# Reading a nanobody interface with TGA10

The target is bZIP transcription factor TGA10 isoform X1 from Senna tora, possibly just one domain of it: MYRSDASMLDIEYGRWVEEQHWLVCELRVAVQEHLPENELRLLVDNCLAHYDQIMNFMSIVSKMSSTYTYRYNFF

The starting binder is a nanobody (VHH): QVQLVESGGGSVQAGGSLRLSCAASGNISSIKTMGWFRQAPGKEREGVAALQRNGDRTYYADSVKGRFTVSLDNAKNTVYLQMNSLKPEDTALYYCAAAPRYRIILALSPPVYRYWGQGTQVTVSA

The two are predicted to dock like this:
Amino acid sequence: MYRSDASMLDIEYGRWVEEQHWLVCELRVAVQEHLPENELRLLVDNCLAHYDQIMNFMSIVSKMSSTYTYRYNFF
Amino acid sequence: QVQLVESGGGSVQAGGSLRLSCAASGNISSIKTMGWFRQAPGKEREGVAALQRNGDRTYYADSVKGRFTVSLDNAKNTVYLQMNSLKPEDTALYYCAAAPRYRIILALSPPVYRYWGQGTQVTVSA
């Protein structure tokens, strides 16, 4: 059976979700430990850049087909 | 796609020094954090030292604090590990690693690093 583009997109989305979990946890711990503001800003920048990454991914998906776009419209 | 190439490993007697180098190439503008890791036979890979490319702060494992210094030459895209007062327990395969995100709490955590070199052997004899 040929592995579909939808299956590869699901794998990529799952990787994104796992990385978001790591980035948010790192920021939460940094806040709890009262790290300096300049370091907190770097961790916030991680989260913003990671969100931009998924927005670009959704743009690519919308070009492929409406079927794939339906699967990722949960945001 | 980032390539990392380590060099500078070798054999030295206890108390000696070595300087490791790691040259980065490819999409280097995406790299935010670089680090050194090591793995001794029969042990899990562990973080040794790390830094942020644009940051002022360096991170060290407790076992190497005061003996090792990590540094970065942005012009050469090369990270260094100066290892002084070497001990037999420092014997390991040393890896350079890079991450596309800033890592602070997790700076010495292997799973958050995306790119890895092939390693350079450091052997410290008694």
């Amino acid at each position: 059976m040929y592995r579909s583009d939808a299956s590869m997109l699901d794998i990529e989305y799952g990787r994104w979700v796992e990385e978001q979990h790591w980035l948010v946890c790192e920021l939460r711990v940094a806040v709890q430990e009262h790290l300096p503001e300049n370091e907190l800003r770097l961790l916030v920048d991680n989260c913003l850049a990671h969100y931009d990454q998924i927005m670009n991914f959704m743009s690519i998906v919308s070009k492929m087909s409406s079927t794939y776009t339906y699967r990722y419209n949960f945001f | 796609q980032v390539q990392l190439v380590e060099s500078g490993g070798g054999s030295v007697q206890a108390g000696g020094s070595l300087r490791l180098s790691c040259a980065a190439s490819g999409n280097i503008s995406s790299i935010k954090t670089m680090g050194w890791f090591r793995q001794a036979p029969g042990k899990e890979r562990e973080g040794v030292a790390a830094l942020q490319r644009n940051g002022d702060r360096t991170y060290y494992a407790d076992s190497v604090k005061g003996r090792f210094t990590v540094s970065l030459d942005n012009a050469k895209n090369t990270v260094y590990l100066q290892m002084n007062s070497l001990k037999p327990e420092d014997t390991a395969l040393y890896y350079c690693a890079a991450a596309p995100r800033y890592r602070i709490i997790l700076a010495l955590s292997p799973p958050v690093y995306r790119y890895w070199g092939q390693g350079t052997q450091v052997t410290v004899s008694a």

The site is mostly helical. It includes the target's acidic E19, E26 and E39, the aromatic W22, the nonpolar V29, A30, L42 and L43, and a stretch from N46 to Q53, with L35 in a loop. The binder meets it mainly through CDR3, while R57 in CDR2 forms a salt bridge with target E39. Numbering runs sequentially along each chain and follows no antibody scheme.

Every structure and outcome described here is a computational prediction, with nothing measured. Each variant makes one substitution in the reference, meaning the best binder so far, and is compared with it.

## CDR3 along the target helices

Problem: Is the Y102W variant predicted to lose affinity for the target?

Solution: Yes, predicted affinity falls sharply. Binder Y102, in CDR3, rests against target L42 and N46 and makes a backbone hydrogen bond to N46. With tryptophan, no reliable binding arrangement emerges, so there are no new contacts to inspect. The larger double ring may not fit the space tyrosine occupies.

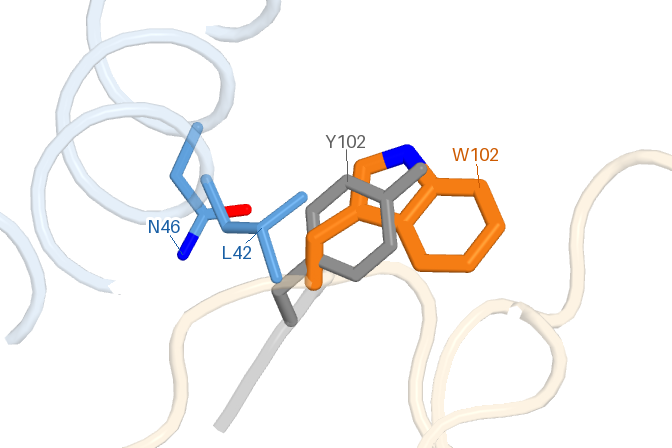
Y102W is overlaid on the earlier design's pose beside target L42 and N46, with the old side chain gray, the new one orange and target residues blue. These views use one predicted model apiece and draw its polar contacts as dashes; some don't hold up in repeat predictions, and the text doesn't count them.

Problem: Tag the predicted binding of the R101F variant as better, worse or a tie.

Solution: A tie. Binder R101, in CDR3, lies along target L23, N46 and A49 and hydrogen-bonds to Q53. Phenylalanine keeps L23 and N46, gives up A49 and Q53, and adds E19 and H50. A broad ring apparently compensates for the lost hydrogen bond, suggesting that positive charge is dispensable here. The reference keeps arginine.

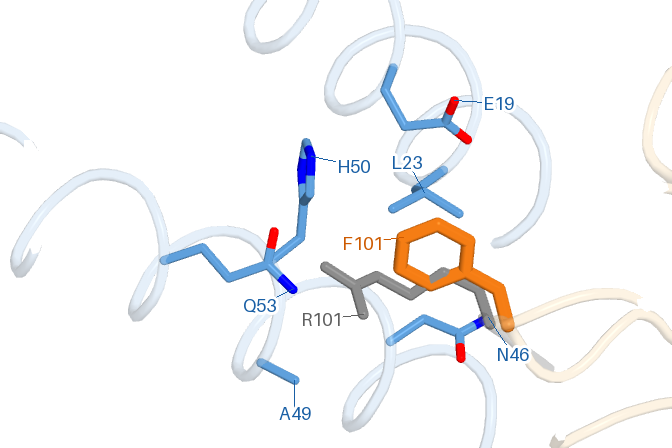
R101F is shown with target E19, L23, N46, A49, H50 and Q53.

Problem: True or false: relative to the reference, R101N is predicted to favor binding.

Solution: False; it is predicted to disfavor binding. Asparagine still touches target L23 and N46 and makes a hydrogen bond to E19, while binder Y59 gains one to target E39. However, arginine's contacts with A49 and Q53 disappear. The new bonds seem not to repay the loss of reach.

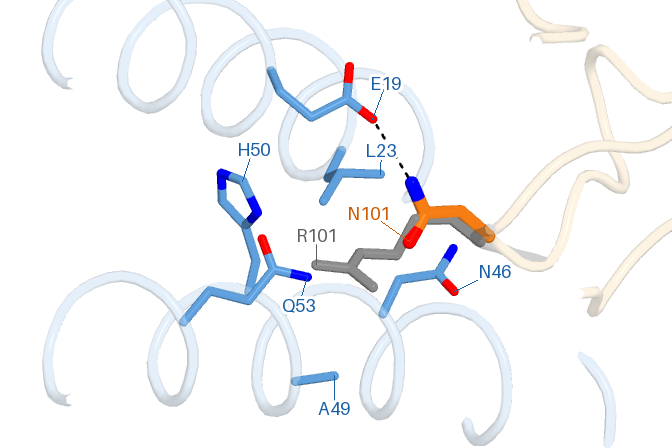
R101N appears among target E19, L23, N46, A49, H50 and Q53.

Problem: Is the L106N variant expected to keep, gain or lose binding?

Solution: It is likely to keep it. Binder L106, in CDR3, presses against target W22 and E26 and makes a backbone hydrogen bond to E26. Asparagine retains only the packing against E26. The contacts alone do not explain the tie, but a neutral side chain of similar size appears acceptable. Leucine stays.

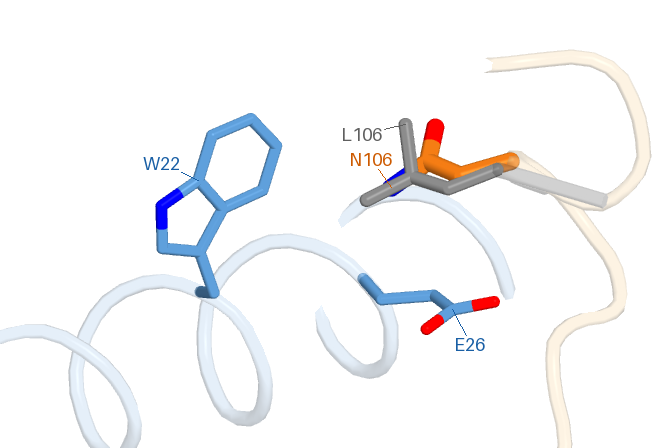
L106N is shown beside target W22 and E26.

## CDR2 and the neighboring CDR3 contacts

Problem: Does the Q52I variant lose predicted affinity for the target?

Solution: No, it gains predicted affinity. Binder Q52, in CDR2, has no consistent contact with the target, whereas isoleucine just grazes target L42. A nonpolar group may suit the neighborhood of that leucine better than an amide does, though so light a contact hardly accounts for the gain. Q52I is carried forward into the new reference.

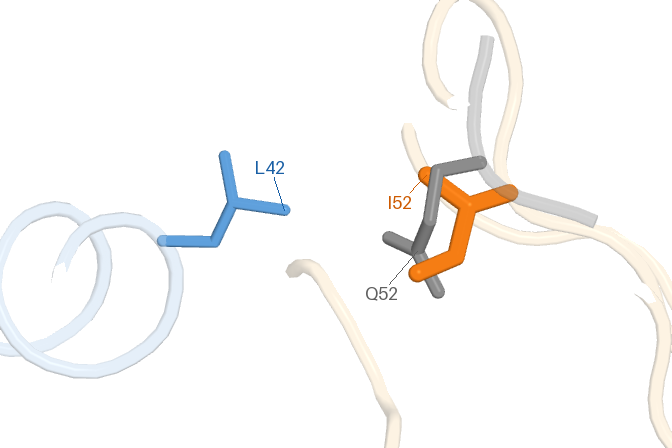
Q52I is shown near target L42.

Problem: Is R101L better, worse or a tie in predicted binding?

Solution: Worse. Leucine contacts target E19 and N46 but loses arginine's hold on L23, A49 and Q53. Binder L106 also loses contact with target W22. Since phenylalanine is tolerated here, greasiness alone seems insufficient: the side chain may need to extend toward the target's A49, H50 and Q53.

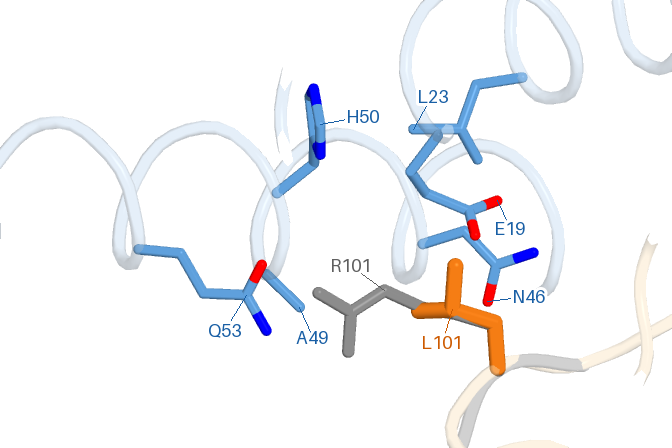
R101L is drawn with target E19, L23, N46, A49, H50 and Q53.

Problem: True or false: the R101T variant is expected to bind more favorably than the reference.

Solution: False; binding is expected to weaken. Threonine keeps target L23 and N46, but the A49 contact and the Q53 hydrogen bond go, with nothing in their place. This fits the inference that a shorter side chain covers too little of the helix.

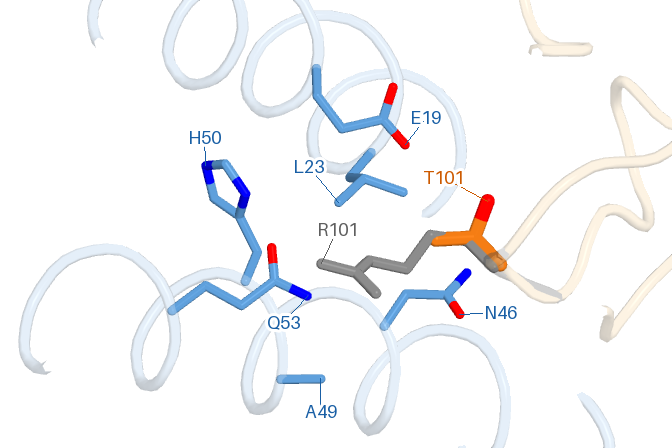
R101T appears with target E19, L23, N46, A49, H50 and Q53.

Problem: Would the I104V variant be expected to keep, gain or lose binding?

Solution: It is likely to keep it. In this reference, binder I104 in CDR3 sits against target E39 and L43, with a backbone hydrogen bond to E26. Valine preserves all of these, and binder R101 gains a hydrogen bond to target H50. Both side chains are compact, branched and nonpolar, so the extra carbon seems to matter little. Isoleucine remains.

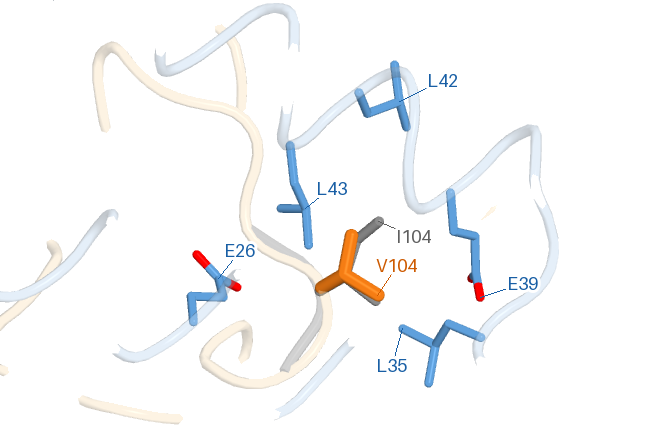
I104V is shown with target E26, L35, E39, L42 and L43.

Problem: Is affinity predicted to drop in the Y102G variant?

Solution: Yes, the predicted drop is large, and the complex cannot be modelled with confidence. Glycine removes the ring that rests on target L42 and N46. It could in principle keep the backbone hydrogen bond to N46, but the ring probably helps hold the loop in position to make it.

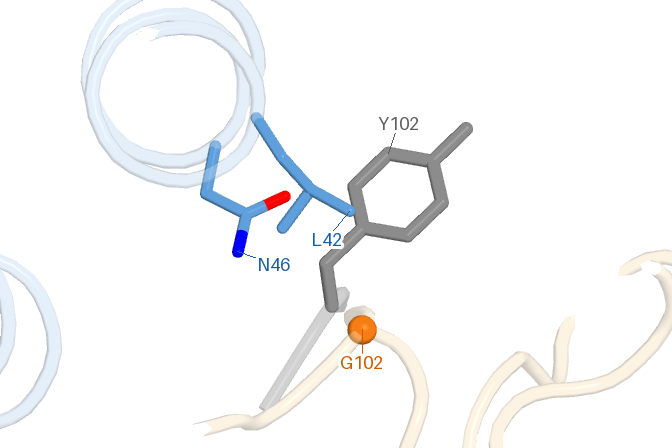
Y102G is shown beside target L42 and N46.

Problem: Label the predicted binding of Y102R as better, worse or a tie.

Solution: Worse, by a wide margin. No dependable pose replaces the one in which tyrosine meets target L42 and N46. Arginine is large, but also flexible and charged. Taken with tryptophan and glycine, it suggests that the position needs tyrosine's particular shape and chemistry.

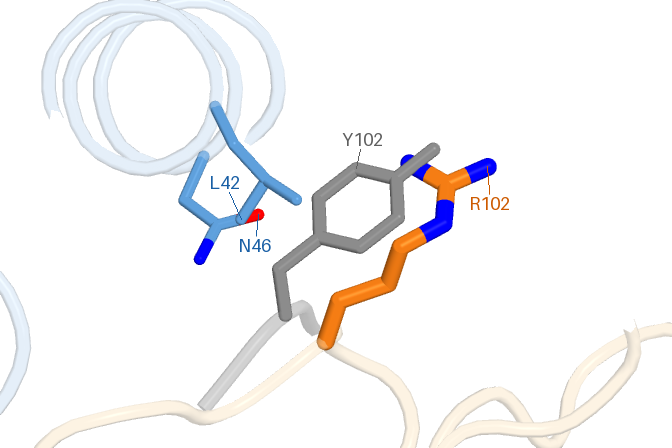
Y102R is drawn next to target L42 and N46.

Problem: True or false: L106R improves predicted binding over the reference.

Solution: False; predicted binding declines. Leucine's packing on target W22 and E26 dwindles to glancing contact, and the backbone hydrogen bond to E26 is lost. Binder P111 and V112 also come away from W22, although binder R101 gains packing and a hydrogen bond with target H50. Despite the attraction one might expect to E26, arginine's length may disturb the group around W22.

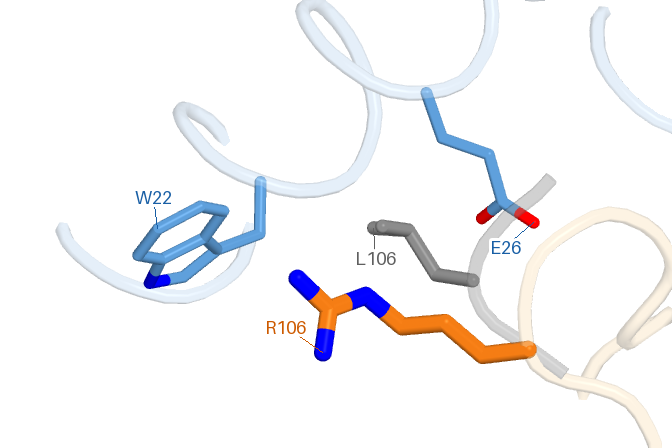
L106R is shown with target W22 and E26.

## The acidic side chains and their surroundings

Problem: What is expected of the R103L variant: does it keep, gain or lose binding?

Solution: It is likely to lose a great deal. Binder R103, in CDR3, forms salt bridges with target E19 and E26. Leucine can form neither, and the variant yields no trustworthy pose. A positive charge between these glutamates is plausibly an anchor, though the substitution changes shape as well as charge.

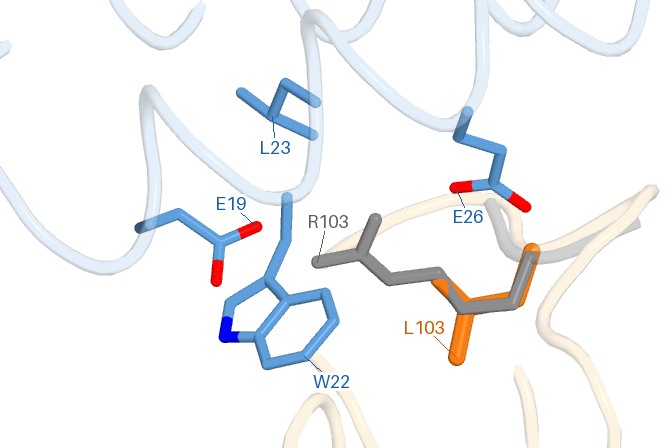
R103L is overlaid on the earlier design's pose with target E19, W22, L23 and E26.

Problem: Does the Y59R variant lose affinity in the prediction?

Solution: No, predicted affinity is preserved. Binder Y59, in CDR2, only brushes target E39, and arginine makes no lasting contact at all. Elsewhere, binder I104 picks up target L35. Placing a positive charge near an acid evidently does not guarantee a salt bridge. The reference keeps tyrosine.

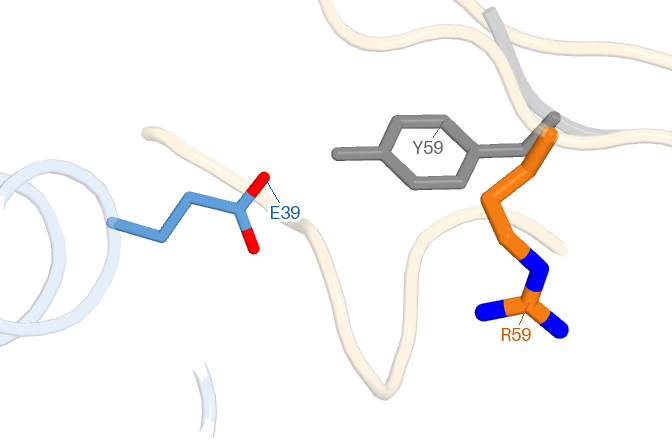
Y59R is shown near target E39.

Problem: Which tag fits the predicted binding of I105D: better, worse or tie?

Solution: Worse, and greatly so. Binder I105, in CDR3, nestles against target E26, V29, A30 and L35, and its backbone hydrogen-bonds to E26. Aspartate loses that bond and only skims E26 and V29, while binder I52 settles against target L42. A carboxylate probably suits neither the nonpolar patch nor the negative charge beside it.

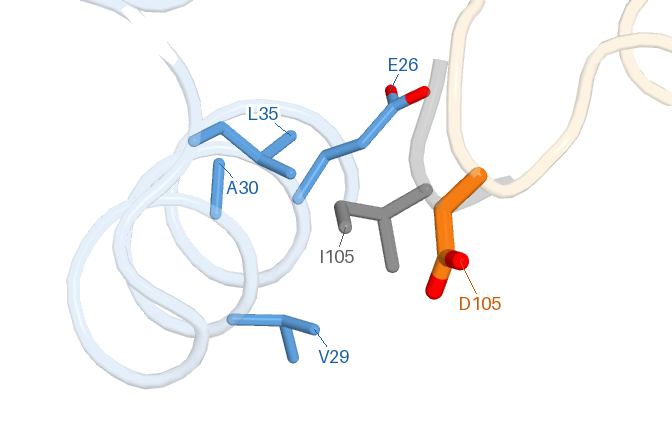
I105D appears with target E26, V29, A30 and L35.

Problem: True or false: compared with the reference, R101G is predicted to strengthen binding.

Solution: False; it is predicted to weaken binding severely, and no credible pose is found. Glycine has no side chain to lay along target L23, N46 and A49 or to reach Q53. The series suggests a size trend: arginine and phenylalanine do best, smaller side chains do worse, and having none is worst. Extra loop flexibility may contribute.

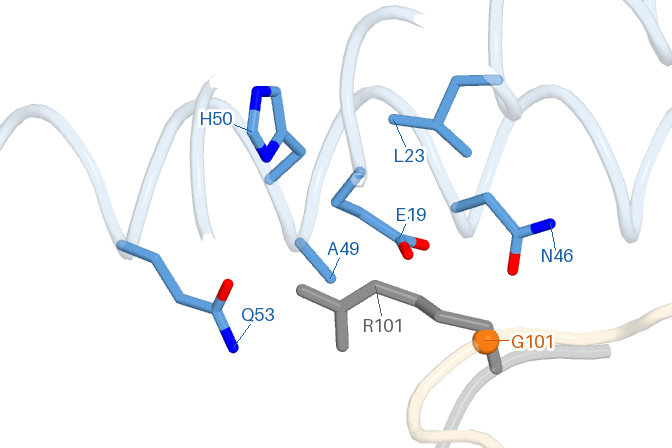
R101G is shown with target E19, L23, N46, A49, H50 and Q53.

Problem: Should the L106D variant be expected to keep, gain or lose binding?

Solution: It is likely to lose binding heavily. The prediction cannot settle on a pose once aspartate replaces the leucine against target W22 and E26. Asparagine has nearly the same shape and is tolerated, which points to charge, probably repulsion from E26. Since arginine also does worse, a neutral residue of moderate size seems the best fit.

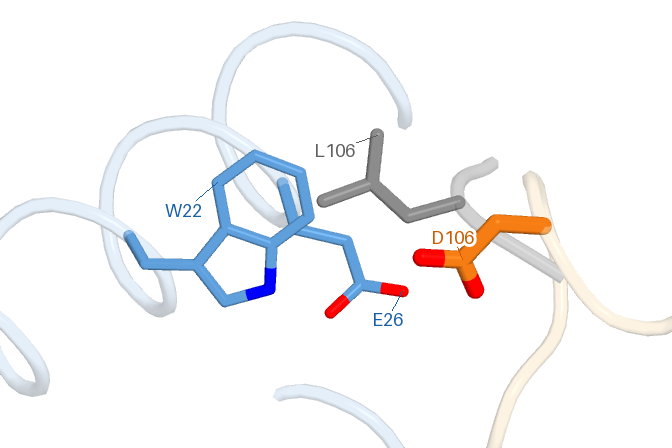
L106D is drawn beside target W22 and E26.

## The patches around W22 and L42

Problem: Is the V112T variant predicted to lose affinity?

Solution: No, it is predicted to gain affinity. Binder V112, in CDR3, leans on target W22, and threonine does the same, with a hydroxyl in place of a methyl group. Binder R103 meanwhile loses its salt bridge with target E26, so that bridge appears dispensable. These contacts leave the gain unexplained. V112T joins Q52I in the new reference.

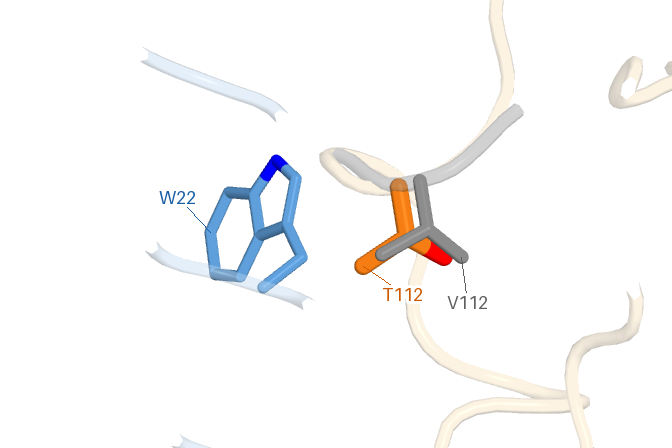
V112T is shown against target W22.

Problem: Tag I104F as better, worse or a tie for predicted binding.

Solution: Much worse. Phenylalanine keeps isoleucine's backbone hydrogen bond to target E26 and its contacts with E39, L42 and L43, and adds L35. Binder R101 also gains a salt bridge with target E19. Yet binder I105 stops packing against target E26, and binder R114 parts from target R15. Given that valine is tolerated, the bulky ring may push the loop out of place, so touching more residues need not mean fitting better.

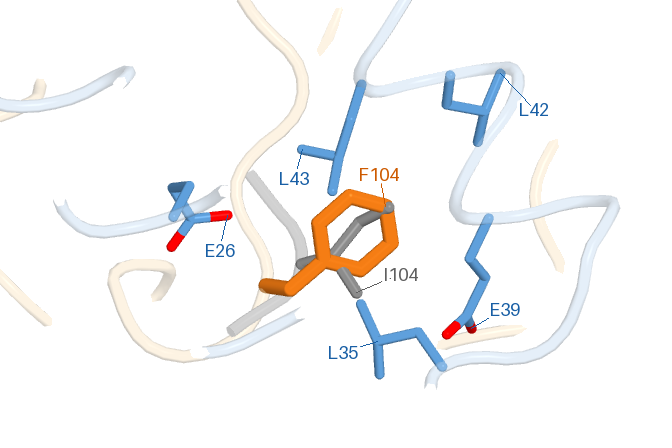
I104F appears among target E26, L35, E39, L42 and L43.

Problem: True or false: in the reference that now carries V112T, Y102R is predicted to favor binding.

Solution: False; it is again predicted to disfavor binding strongly, with no convincing pose. Binder Y102 now touches target D45 as well as L42 and N46, and keeps its backbone hydrogen bond to N46. The possibility of pairing arginine with D45 apparently cannot make up for the missing ring.

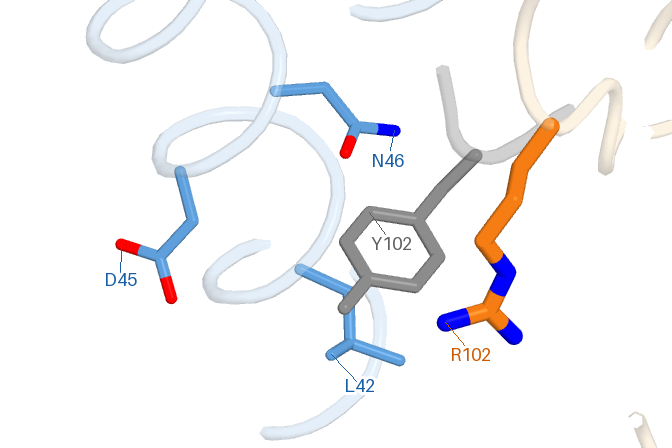
Y102R is shown with target L42, D45 and N46.

## The resulting complex

The best design overall carries Q52I and V112T: QVQLVESGGGSVQAGGSLRLSCAASGNISSIKTMGWFRQAPGKEREGVAALIRNGDRTYYADSVKGRFTVSLDNAKNTVYLQMNSLKPEDTALYYCAAAPRYRIILALSPPTYRYWGQGTQVTVSA

Its predicted binding is far better than that of the starting nanobody, and its interface is modelled with moderate confidence.

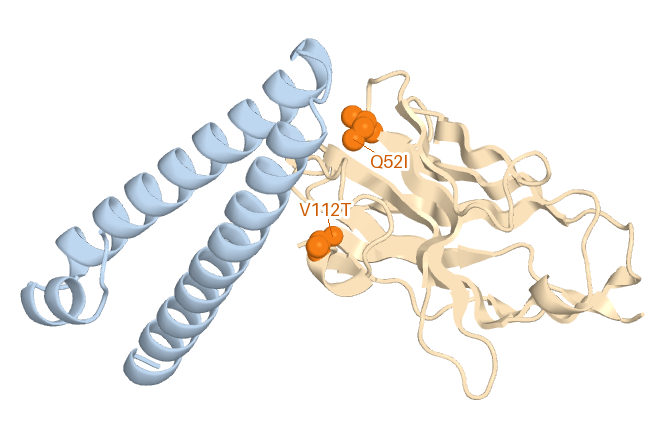
The whole final complex is shown with the target pale blue, the binder pale orange and the side chains that differ from the start as orange spheres.

## What this target wants from a binder

The predictions favor an interface carried by binder positions 101 to 106. Position 101 needs a large side chain, arginine or phenylalanine, that extends past target N46. Position 102 favors tyrosine against target L42, D45 and N46, and position 103 favors arginine paired with target E19. Position 104 takes a compact, branched isoleucine or valine, while 105 favors isoleucine on the target's V29, A30 and L35. Position 106 accepts neutral leucine or asparagine. In the final model, the backbone of 104 to 106 hydrogen-bonds to target E26.

Around this core, the predictions favor isoleucine at binder position 52, near target L42, and threonine at 112, which shares target W22 with binder P111 and L106. Binder R57 bonds to target N38 and E39, though no variant tests its importance.

The predictions argue against smaller side chains at 101, tryptophan, glycine or arginine at 102, leucine at 103, and a bulky ring at 104. They also disfavor aspartate at 105 or 106, close to target E26, and arginine at 106.